# Nanobody substitutions at the interface with an HPr family phosphocarrier protein

The target was an HPr family phosphocarrier protein from Eubacteriales.

Target sequence: MKIMRIKLNTLNDANSLVKSIDKYNYDIDAVCGRYVIDAKSIMGLLSLGIPKEIFIVIHTNNKDVISKFEEDISKWKVEE

Starting nanobody, numbered sequentially along the chain: QVQLVESGGGLVQAGGSLRLSCAASGRTDGITAMGWFRQAPGKEREFVAAIILTVDITYYADSVKGRFTISRDNAKNTVYLQMNSLKPEDTAVYYCAASRRRGIDVLRPEDYDYWGQGTQVTVSS

Co-folded model of the target and the binder:
């Protein structure tokens, strides 16, 4: 599994994230502080309070899936 | 479906150390978080430490920060609590807990689905 950090600045960012990742047949976690939510749940993401930095993880070891997932979320990735 | 068994409790002098273990068995795939809670006589159960297993992020109660460390062994589905610089006020029954859910707050005992039987830790002055 690969842990990635993203920033959601607006409600539209959260909606777009869900639309981009909903196609995957894997569990995807969004972790913010002490909270663990389903990243495919728009209600879950909004409950964190936007704007927010979160960790996002897709539950697979398949390198091809991880690479496609990372590309799909790249516009929200936090640079470091 | 998930059984949690704590071990490592006991009697120790103030300033000493103990290491608690929590072994998870049964259907352990999909556990999102594991935590430690404690309950002293006449008090409510309180949060001690938690680990979010998918990201390896840890949380500690203020009363144990810098003294206690939560960790895990992925190969054994086991979570540990290293307790250093123990004080008499650390005396309690320590419970391991696990959650399979999302939409949880790891500090809240209500958000954990599975609980161990508890292990007694007694710190003498």
């Amino acid at each position: 599994m690969k842990i990635m950090r993203i920033k959601l600045n607006t409600l539209n960012d959260a909606n777009s994230l869900v639309k981009s990742i909903d196609k995957y047949n894997y569990d995807i976690d969004a972790v913010c502080g002490r909270y663990v939510i389903d990243a495919k749940s728009i209600m879950g993401l909004l409950s964190l309070g936007i704007p927010k930095e979160i960790f996002i993880v897709i539950h697979t070891n398949n390198k091809d899936v991880i690479s496609k997932f990372e590309e799909d979320i790249s516009k929200w990735k936090v640079e470091e | 479906q998930v059984q949690l068994v704590e071990s490592g409790g006991g009697l120790v002098q103030a300033g000493g150390s103990l290491r608690l273990s929590c072994a998870a068995s049964g259907r352990t795939d999909g556990i999102t978080a594991m935590g430690w809670f404690r309950q002293a006589p006449g008090k409510e159960r309180e949060f001690v430490a938690a680990i979010i297993l998918t990201v390896d992020i840890t949380y500690y109660a203020d009363s144990v920060k810098g003294r206690f460390t939560i960790s895990r062994d992925n190969a054994k589905n086991t979570v540990y609590l290293q307790m250093n610089s123990l004080k008499p006020e650390d005396t309690a029954v320590y419970y391991c807990a696990a959650s399979r859910r999302r939409g949880i707050d790891v500090l809240r005992p209500e958000d954990y689905d599975y609980w161990g039987q508890g292990t007694q830790v007694t710190v003498s002055s």

All structures and binding effects described here came from computation, not measurement.

## The CDR3 and CDR2 loops

The first variant carried Ile104Phe in the binder's CDR3, where isoleucine packed against target Val36 and shared a backbone hydrogen bond with it. Within the binder, this change decreased predicted affinity for the target. The variant could not be placed reliably, and a rigid aromatic ring may have been too bulky beside the paired backbones.

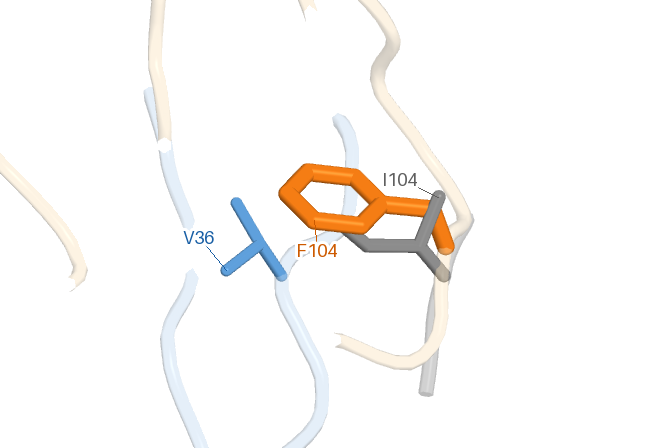
Ile104Phe beside target Val36, with the old side chain in gray, the new one in orange and the target in blue. The close-ups each come from a single predicted structure, whose polar contacts are dashed; the description keeps to bonds found in a majority of the models.

Thr54Leu in CDR2 was combined with Arg102Leu in CDR3. Thr54 hydrogen-bonded to target Asp29 and touched His59, while Arg102 formed salt bridges with target Asp27 and Asp29 and lay against Ile37 and Asp38. When the two leucines were introduced, predicted affinity fell. No dependable binding geometry emerged, possibly because leucine offers these carboxylates neither a hydrogen bond nor a positive charge.

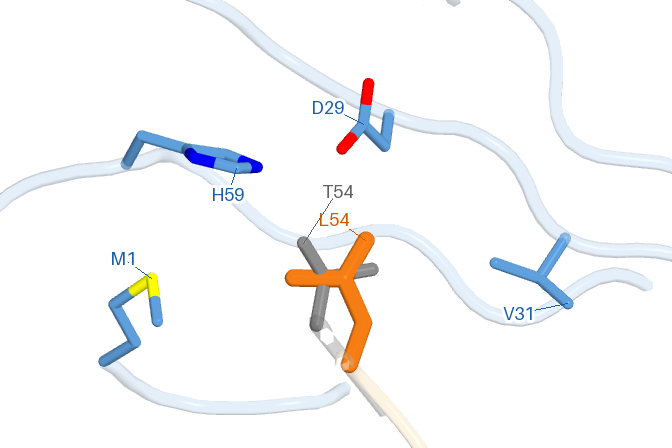
Thr54Leu with target Met1, Asp29, Val31 and His59.

Ile104Gly and Asp105Leu altered the binder's contact with target Val36 and its neighboring aspartate, which touched target Tyr35 and formed a salt bridge with Arg34. Next to the current lead, still the starting design, this variant was predicted to bind worse. Its position on the target was uncertain. Losing the hydrophobic side chain, the negative charge or both could have been responsible.

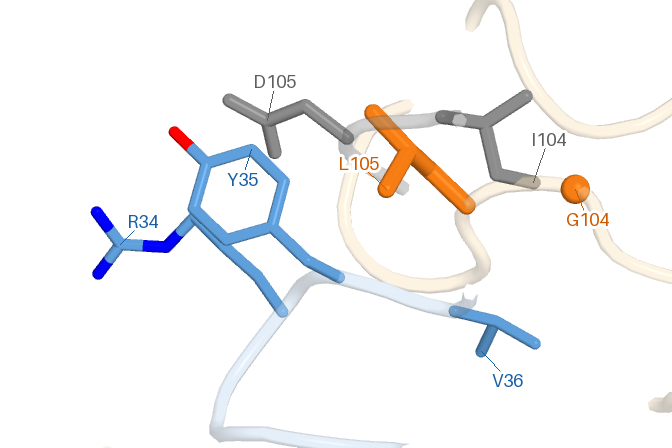
Ile104Gly and Asp105Leu with target Arg34, Tyr35 and Val36.

The next pair was Ile52Trp and Ile104Asp. Both binder isoleucines rested on target Val36, and Ile52 also reached Val31. Together the substitutions hurt predicted binding, and the complex could not be modelled with confidence. Tryptophan may have crowded the valines, and aspartate would have put a charge against a nonpolar surface.

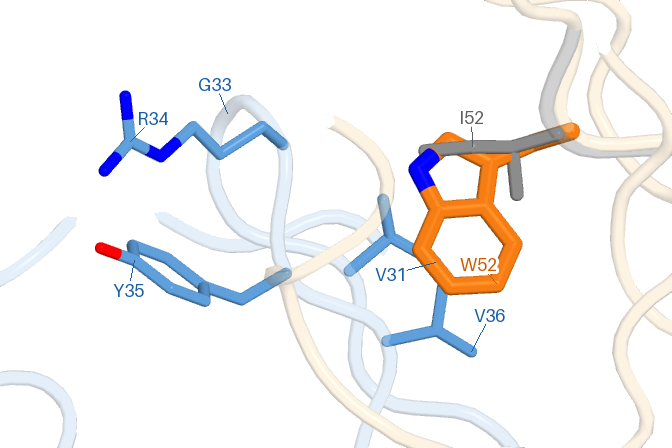
Ile52Trp laid onto the earlier design's pose, with target Val31, Gly33, Arg34, Tyr35 and Val36.

Arg102Thr and Asp105Ser replaced the binder residues that formed salt bridges with target Asp27 and Asp29 and with target Arg34, respectively. Their effect on computed binding was detrimental. No reliable arrangement was found, suggesting that short, neutral hydroxyl side chains could not stand in for both charges at once.

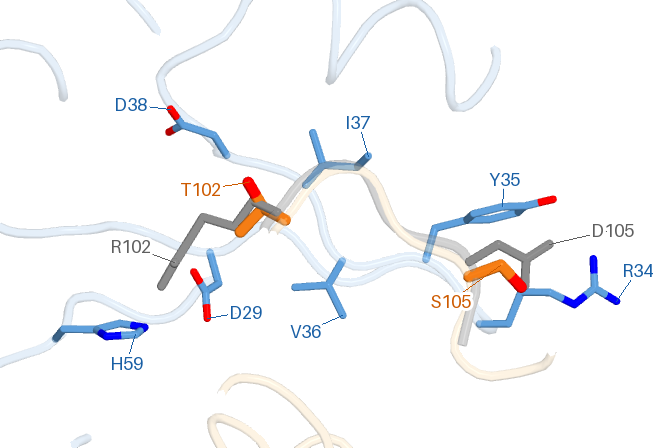
Arg102Thr and Asp105Ser with target Asp29, Arg34, Tyr35, Val36, Ile37, Asp38 and His59.

Arg102Met and Ile104Pro changed the binder's arginine among the target aspartates and its isoleucine paired with target Val36. These changes decreased predicted affinity and left the binding mode unresolved. Methionine has much of arginine's length but no charge, and proline lacks the amide hydrogen often needed for backbone pairing, so either could have contributed.

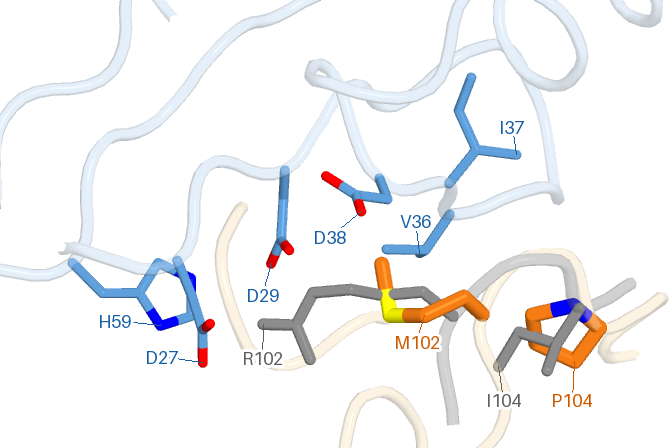
Arg102Met and Ile104Pro with target Asp27, Asp29, Val36, Ile37, Asp38 and His59.

Gly103Phe added a side chain where the binder had made only a backbone hydrogen bond with target Val36. With phenylalanine in place, predicted affinity rose, and the variant became the current lead. The backbone bond disappeared, but the ring settled against target Ile37, Asp38 and Ser41. Binder Arg102 gave up its contact with Ile37 and gained a salt bridge and a backbone hydrogen bond with Asp38. The benefit probably came from covering surface that glycine left bare, together with the arginine's new interactions.

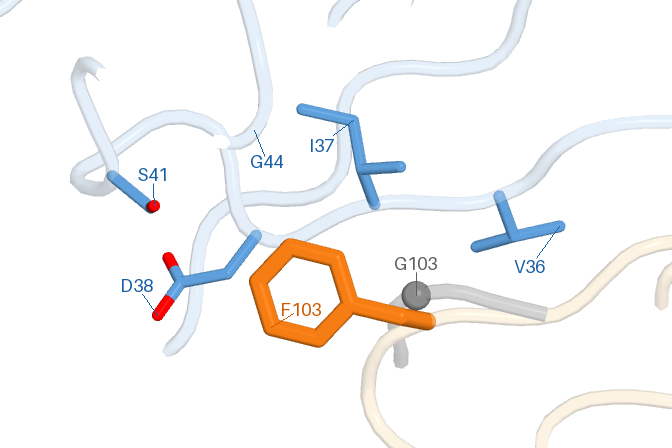
Gly103Phe with target Val36, Ile37, Asp38, Ser41 and Gly44.

## Around the target's aspartates

Thr54Asp and Asp105Leu were tested on this new lead, in which Thr54 hydrogen-bonded to target Asp29 and touched His59, and Asp105 paired with target Arg34. Compared with the current lead, the variant was predicted to bind far worse. It had no trustworthy placement. Repulsion between binder Asp54 and target Asp29 was one plausible cause, and removal of the Arg34 salt bridge was another.

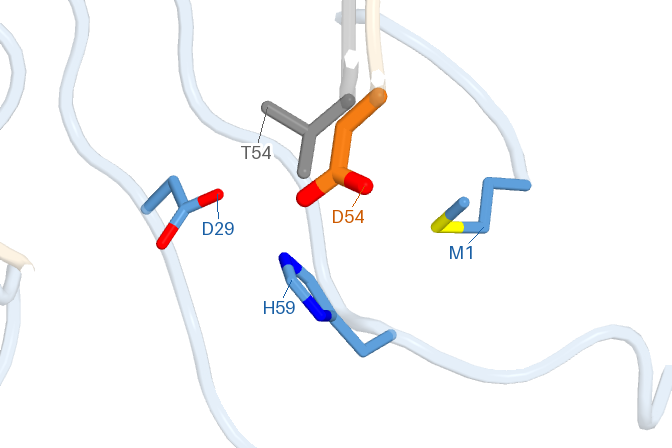
Thr54Asp laid onto the earlier design's pose, with target Met1, Asp29 and His59.

Arg102Asn was examined alone. The binder's arginine now touched target Asp27, formed salt bridges with Asp29 and Asp38, and shared a backbone hydrogen bond with Asp38. The substitution hurt predicted binding severely, leaving no well-defined complex. This result isolated position 102 and suggested that the acidic cluster needed a long, positively charged partner, which a short neutral amide could not supply.

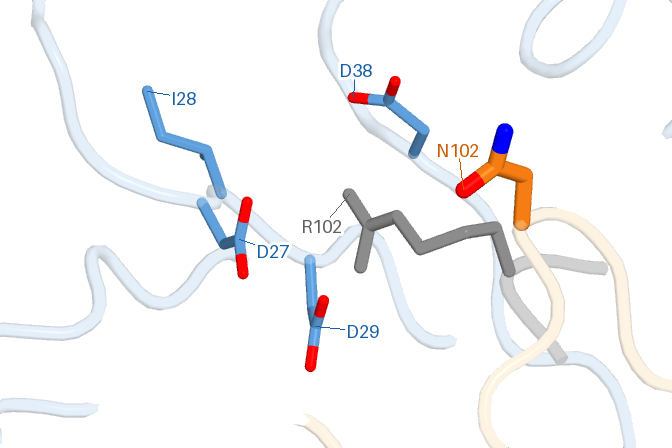
Arg102Asn with target Asp27, Ile28, Asp29 and Asp38.

Thr54Ser and Ile104Met changed the binder residues that contacted target Asp29 and His59 and target Val36, respectively. Their effect on computed binding was favorable, and both were carried forward. Ser54 kept the hydrogen bond to Asp29 without touching His59, and Met104 kept both the backbone bond and the packing with Val36. Binder Phe103 lost its contacts with target Asp38 and Ser41. Each substitution preserved the basic chemistry of its position, but the contacts did not explain the gain or show which was responsible.

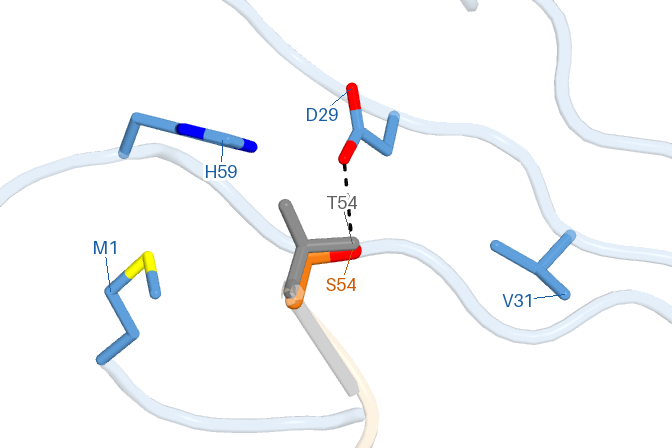
Thr54Ser with target Met1, Asp29, Val31 and His59.

## The edges of the interface

Ile31Thr in CDR1 and Asp56Gly in CDR2 involved binder residues with no consistent target contact. The two changes increased predicted affinity, making this variant the current lead. Neither new residue made steady contact either, but binder Thr32 came to rest on target Val36 while Met104 lost its packing there. The effect may have been indirect, through loop shape or removal of a negative charge near an acidic surface.

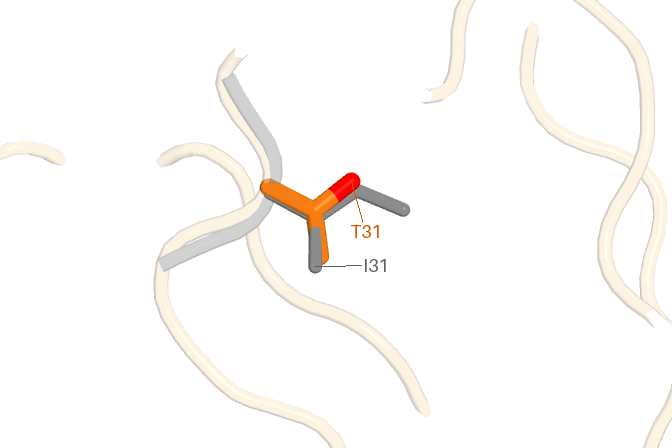
Ile31Thr, with no target residue close enough to be drawn.

Tyr59Ser was paired with Phe103Met. Binder Tyr59 hydrogen-bonded to the backbone of target Gly33 and lay against Gly33 and Arg34, while Phe103 in this lead touched target Ile37, Asp38, Ser41 and Gly44. When both were introduced, predicted affinity rose, and the variant took over as the current lead. Ser59 only grazed Arg34, Met103 packed against Ile37 alone, and binder Met104 regained its packing with Val36. Flexible methionine may have let CDR3 fit more comfortably, although the two substitutions were not separated. Neither aromatic ring appeared essential.

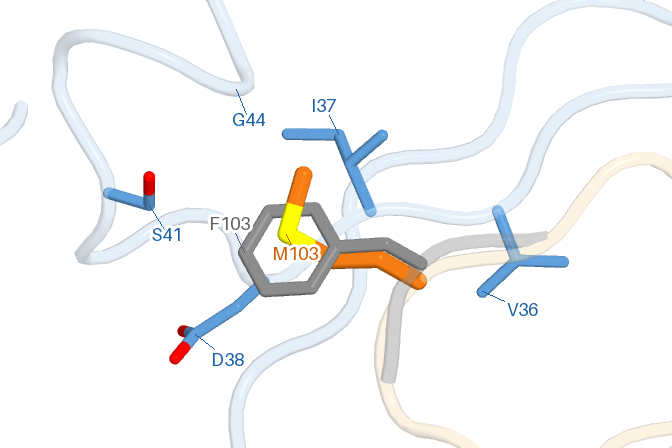
Phe103Met with target Val36, Ile37, Asp38, Ser41 and Gly44.

## CDR3 and its neighbors along target residues 27 to 38

Arg102Ile was combined with Leu107Pro. By now binder Arg102 formed salt bridges with target Asp27, Asp29 and Asp38 and hydrogen bonds to the backbones of Ile28 and Asp38, while Leu107 leaned on target Arg34. Next to the current lead, the variant was predicted to bind far worse. No convincing pose was obtained. Loss of the arginine could have accounted for this, as with Arg102Asn, although proline may also have distorted the loop.

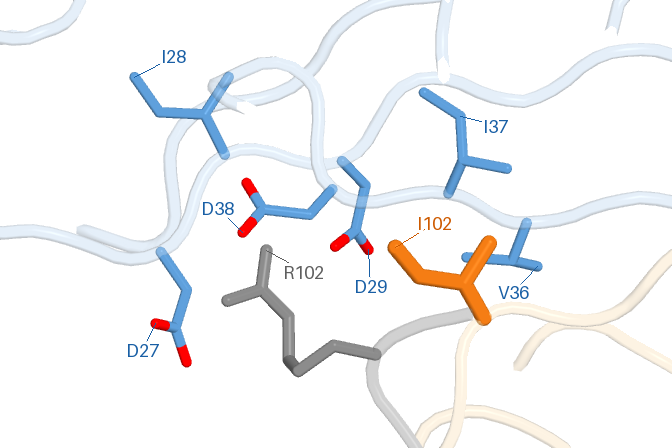
Arg102Ile laid onto the earlier design's pose, with target Asp27, Ile28, Asp29, Val36, Ile37 and Asp38.

Asp105Pro and Leu107Phe replaced two binder residues that touched target Arg34, with Asp105 supplying the salt bridge and also contacting Tyr35. The pair hurt predicted binding greatly. Pro105 touched only Tyr35, and Phe107 remained against Arg34. Binder Ser59 and the backbone of Tyr60 gained contacts with Arg34, but binder Lys65 now lay near that like charge, and Thr32 left target Val36. The new contacts apparently could not compensate for an arginine deprived of its acidic partner.

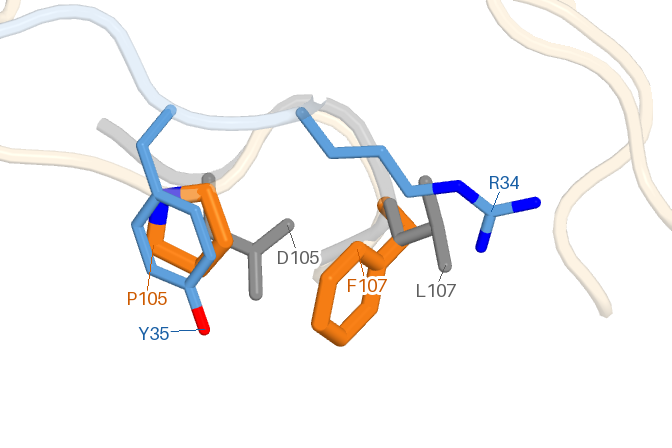
Asp105Pro and Leu107Phe with target Arg34 and Tyr35.

Thr32Ile and Ser59Val made two binder positions more hydrophobic, one resting on target Val36 and the other just reaching Arg34. Their effect on computed binding was detrimental. Ile32 still touched Val36, Val59 packed against Arg34, and binder Val55 gained contact with target Val57. These contacts did not explain the decline, but they showed that added packing did not guarantee a better prediction.

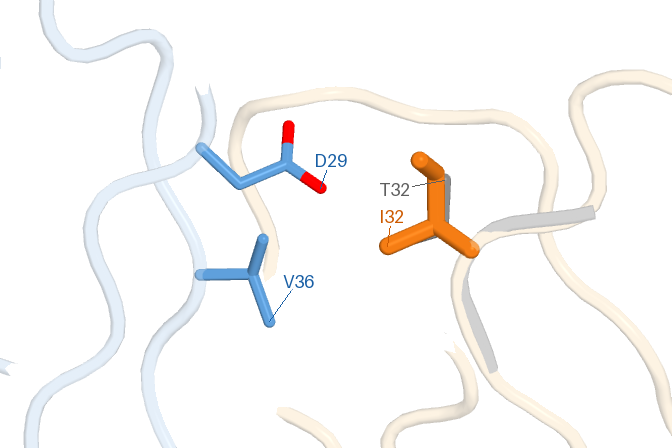
Thr32Ile with target Asp29 and Val36.

Met104Gly and Asp105Ser shortened the binder side chains that packed against target Val36 and paired with Arg34. These changes sharply decreased predicted affinity. Gly104 retained only the backbone bond to Val36, and Ser105 touched only Tyr35. Binder Met103 traded its Ile37 contact for a backbone bond with Val36, while Arg102 gained packing with target Asp29 and Ile37 but lost its bond to Ile28. Backbone pairing thus seemed insufficient once both side-chain interactions were gone.

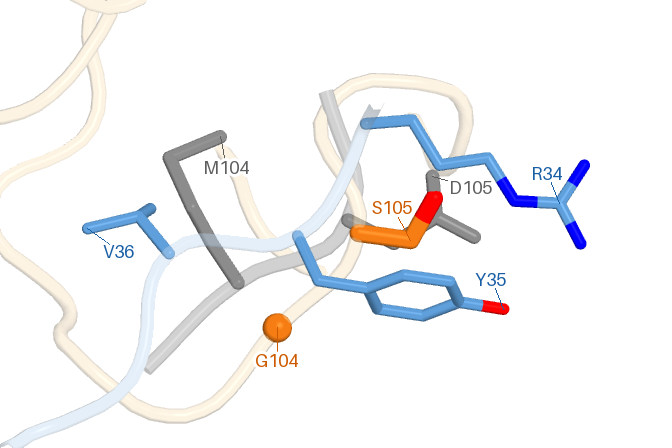
Met104Gly and Asp105Ser with target Arg34, Tyr35 and Val36.

Ile57Ser and Met103Asn put polar residues where the binder had packed against target Phe55 and Ile37, respectively. With both in place, predicted affinity fell. Ser57 merely brushed target Val31 and Gly33, and Asn103 made only glancing contact with Val36, Ile37 and Asp38. Binder Ile52 gained contact with target Arg34, but Thr32 left Val36 and Ser54 lost its hydrogen bond to Asp29. The shorter polar side chains probably covered the two hydrophobic patches poorly, though their separate costs were unknown.

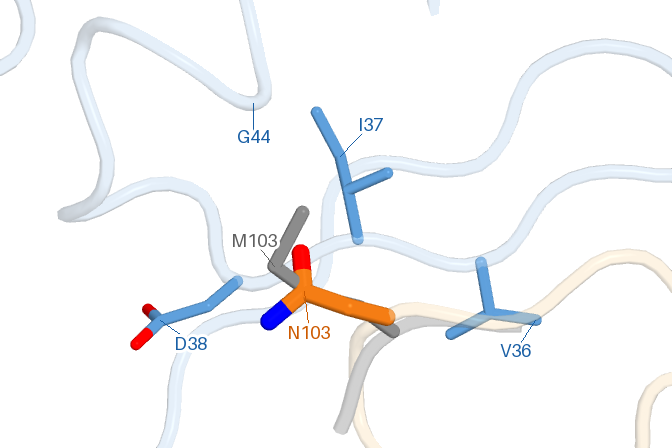
Met103Asn with target Val36, Ile37, Asp38 and Gly44.

Asp105Val was tested with Val106Ile. Binder Asp105 formed the salt bridge with target Arg34, and Val106 both packed against that arginine and shared a backbone hydrogen bond with it. Relative to the current lead, the variant was predicted to bind far worse. Ile106 reproduced the valine's contacts, whereas Val105 touched only target Tyr35. The missing salt bridge was therefore the likelier cause, although no variant tested Val106Ile alone.

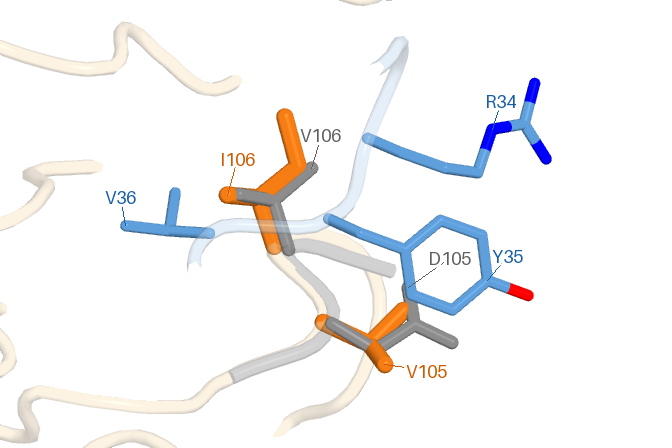
Asp105Val and Val106Ile with target Arg34, Tyr35 and Val36.

Asp105Gln replaced the same binder aspartate, which lay against target Arg34 and Tyr35, with a neutral amide. This single substitution hurt predicted binding. Gln105 still packed against both residues but formed no salt bridge. The result pointed to the charge itself as valuable, consistent with the decline in every other variant that replaced Asp105.

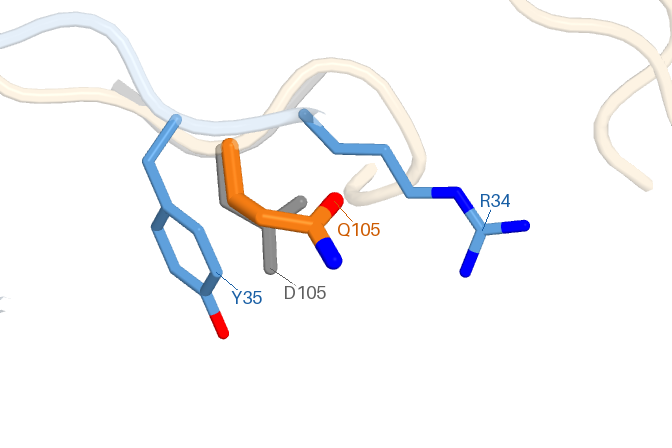
Asp105Gln with target Arg34 and Tyr35.

## The complete interface

The best design was the lead established by Tyr59Ser and Phe103Met. It differed from the start by Ile31Thr, Thr54Ser, Asp56Gly, Tyr59Ser, Gly103Met and Ile104Met. It was predicted to bind far better than the starting nanobody, and its interface was modelled with confidence.

Final sequence: QVQLVESGGGLVQAGGSLRLSCAASGRTDGTTAMGWFRQAPGKEREFVAAIILSVGITSYADSVKGRFTISRDNAKNTVYLQMNSLKPEDTAVYYCAASRRRMMDVLRPEDYDYWGQGTQVTVSS

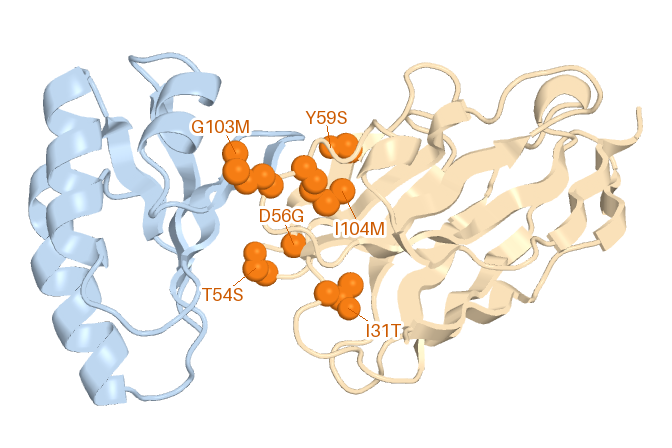
The whole final complex, with the target in pale blue, the binder in pale orange and the side chains that differ from the start as orange spheres.

The predictions favored a CDR3 that paired its backbone with target Arg34, Val36 and Asp38 and carried two complementary charges. Arginine at binder position 102 met target Asp27, Asp29 and Asp38, and aspartate at 105 met target Arg34. Between them, the preferred side chains were hydrophobic: methionine or phenylalanine at 103 against target Ile37, and methionine or isoleucine at 104 against Val36. Binder Val106 and Leu107 completed the packing around Arg34.

In CDR2, the predictions favored a small hydroxyl side chain at 54 for target Asp29. The best design also retained binder Ile52, Val55 and Ile57 over the nonpolar surface of target Ile3, Val31, Val36 and Phe55, with Thr32 from CDR1 beside Val36. The support for these positions was less direct, since they were changed only in pairs or not at all.

The clearest changes to avoid were neutral replacements for binder Arg102 or Asp105 and phenylalanine at 104. Paired substitutions also argued against glycine, proline or aspartate at 104, leucine or aspartate at 54, tryptophan at 52, short polar residues at 57 and 103, and added hydrophobic bulk at 32 and 59.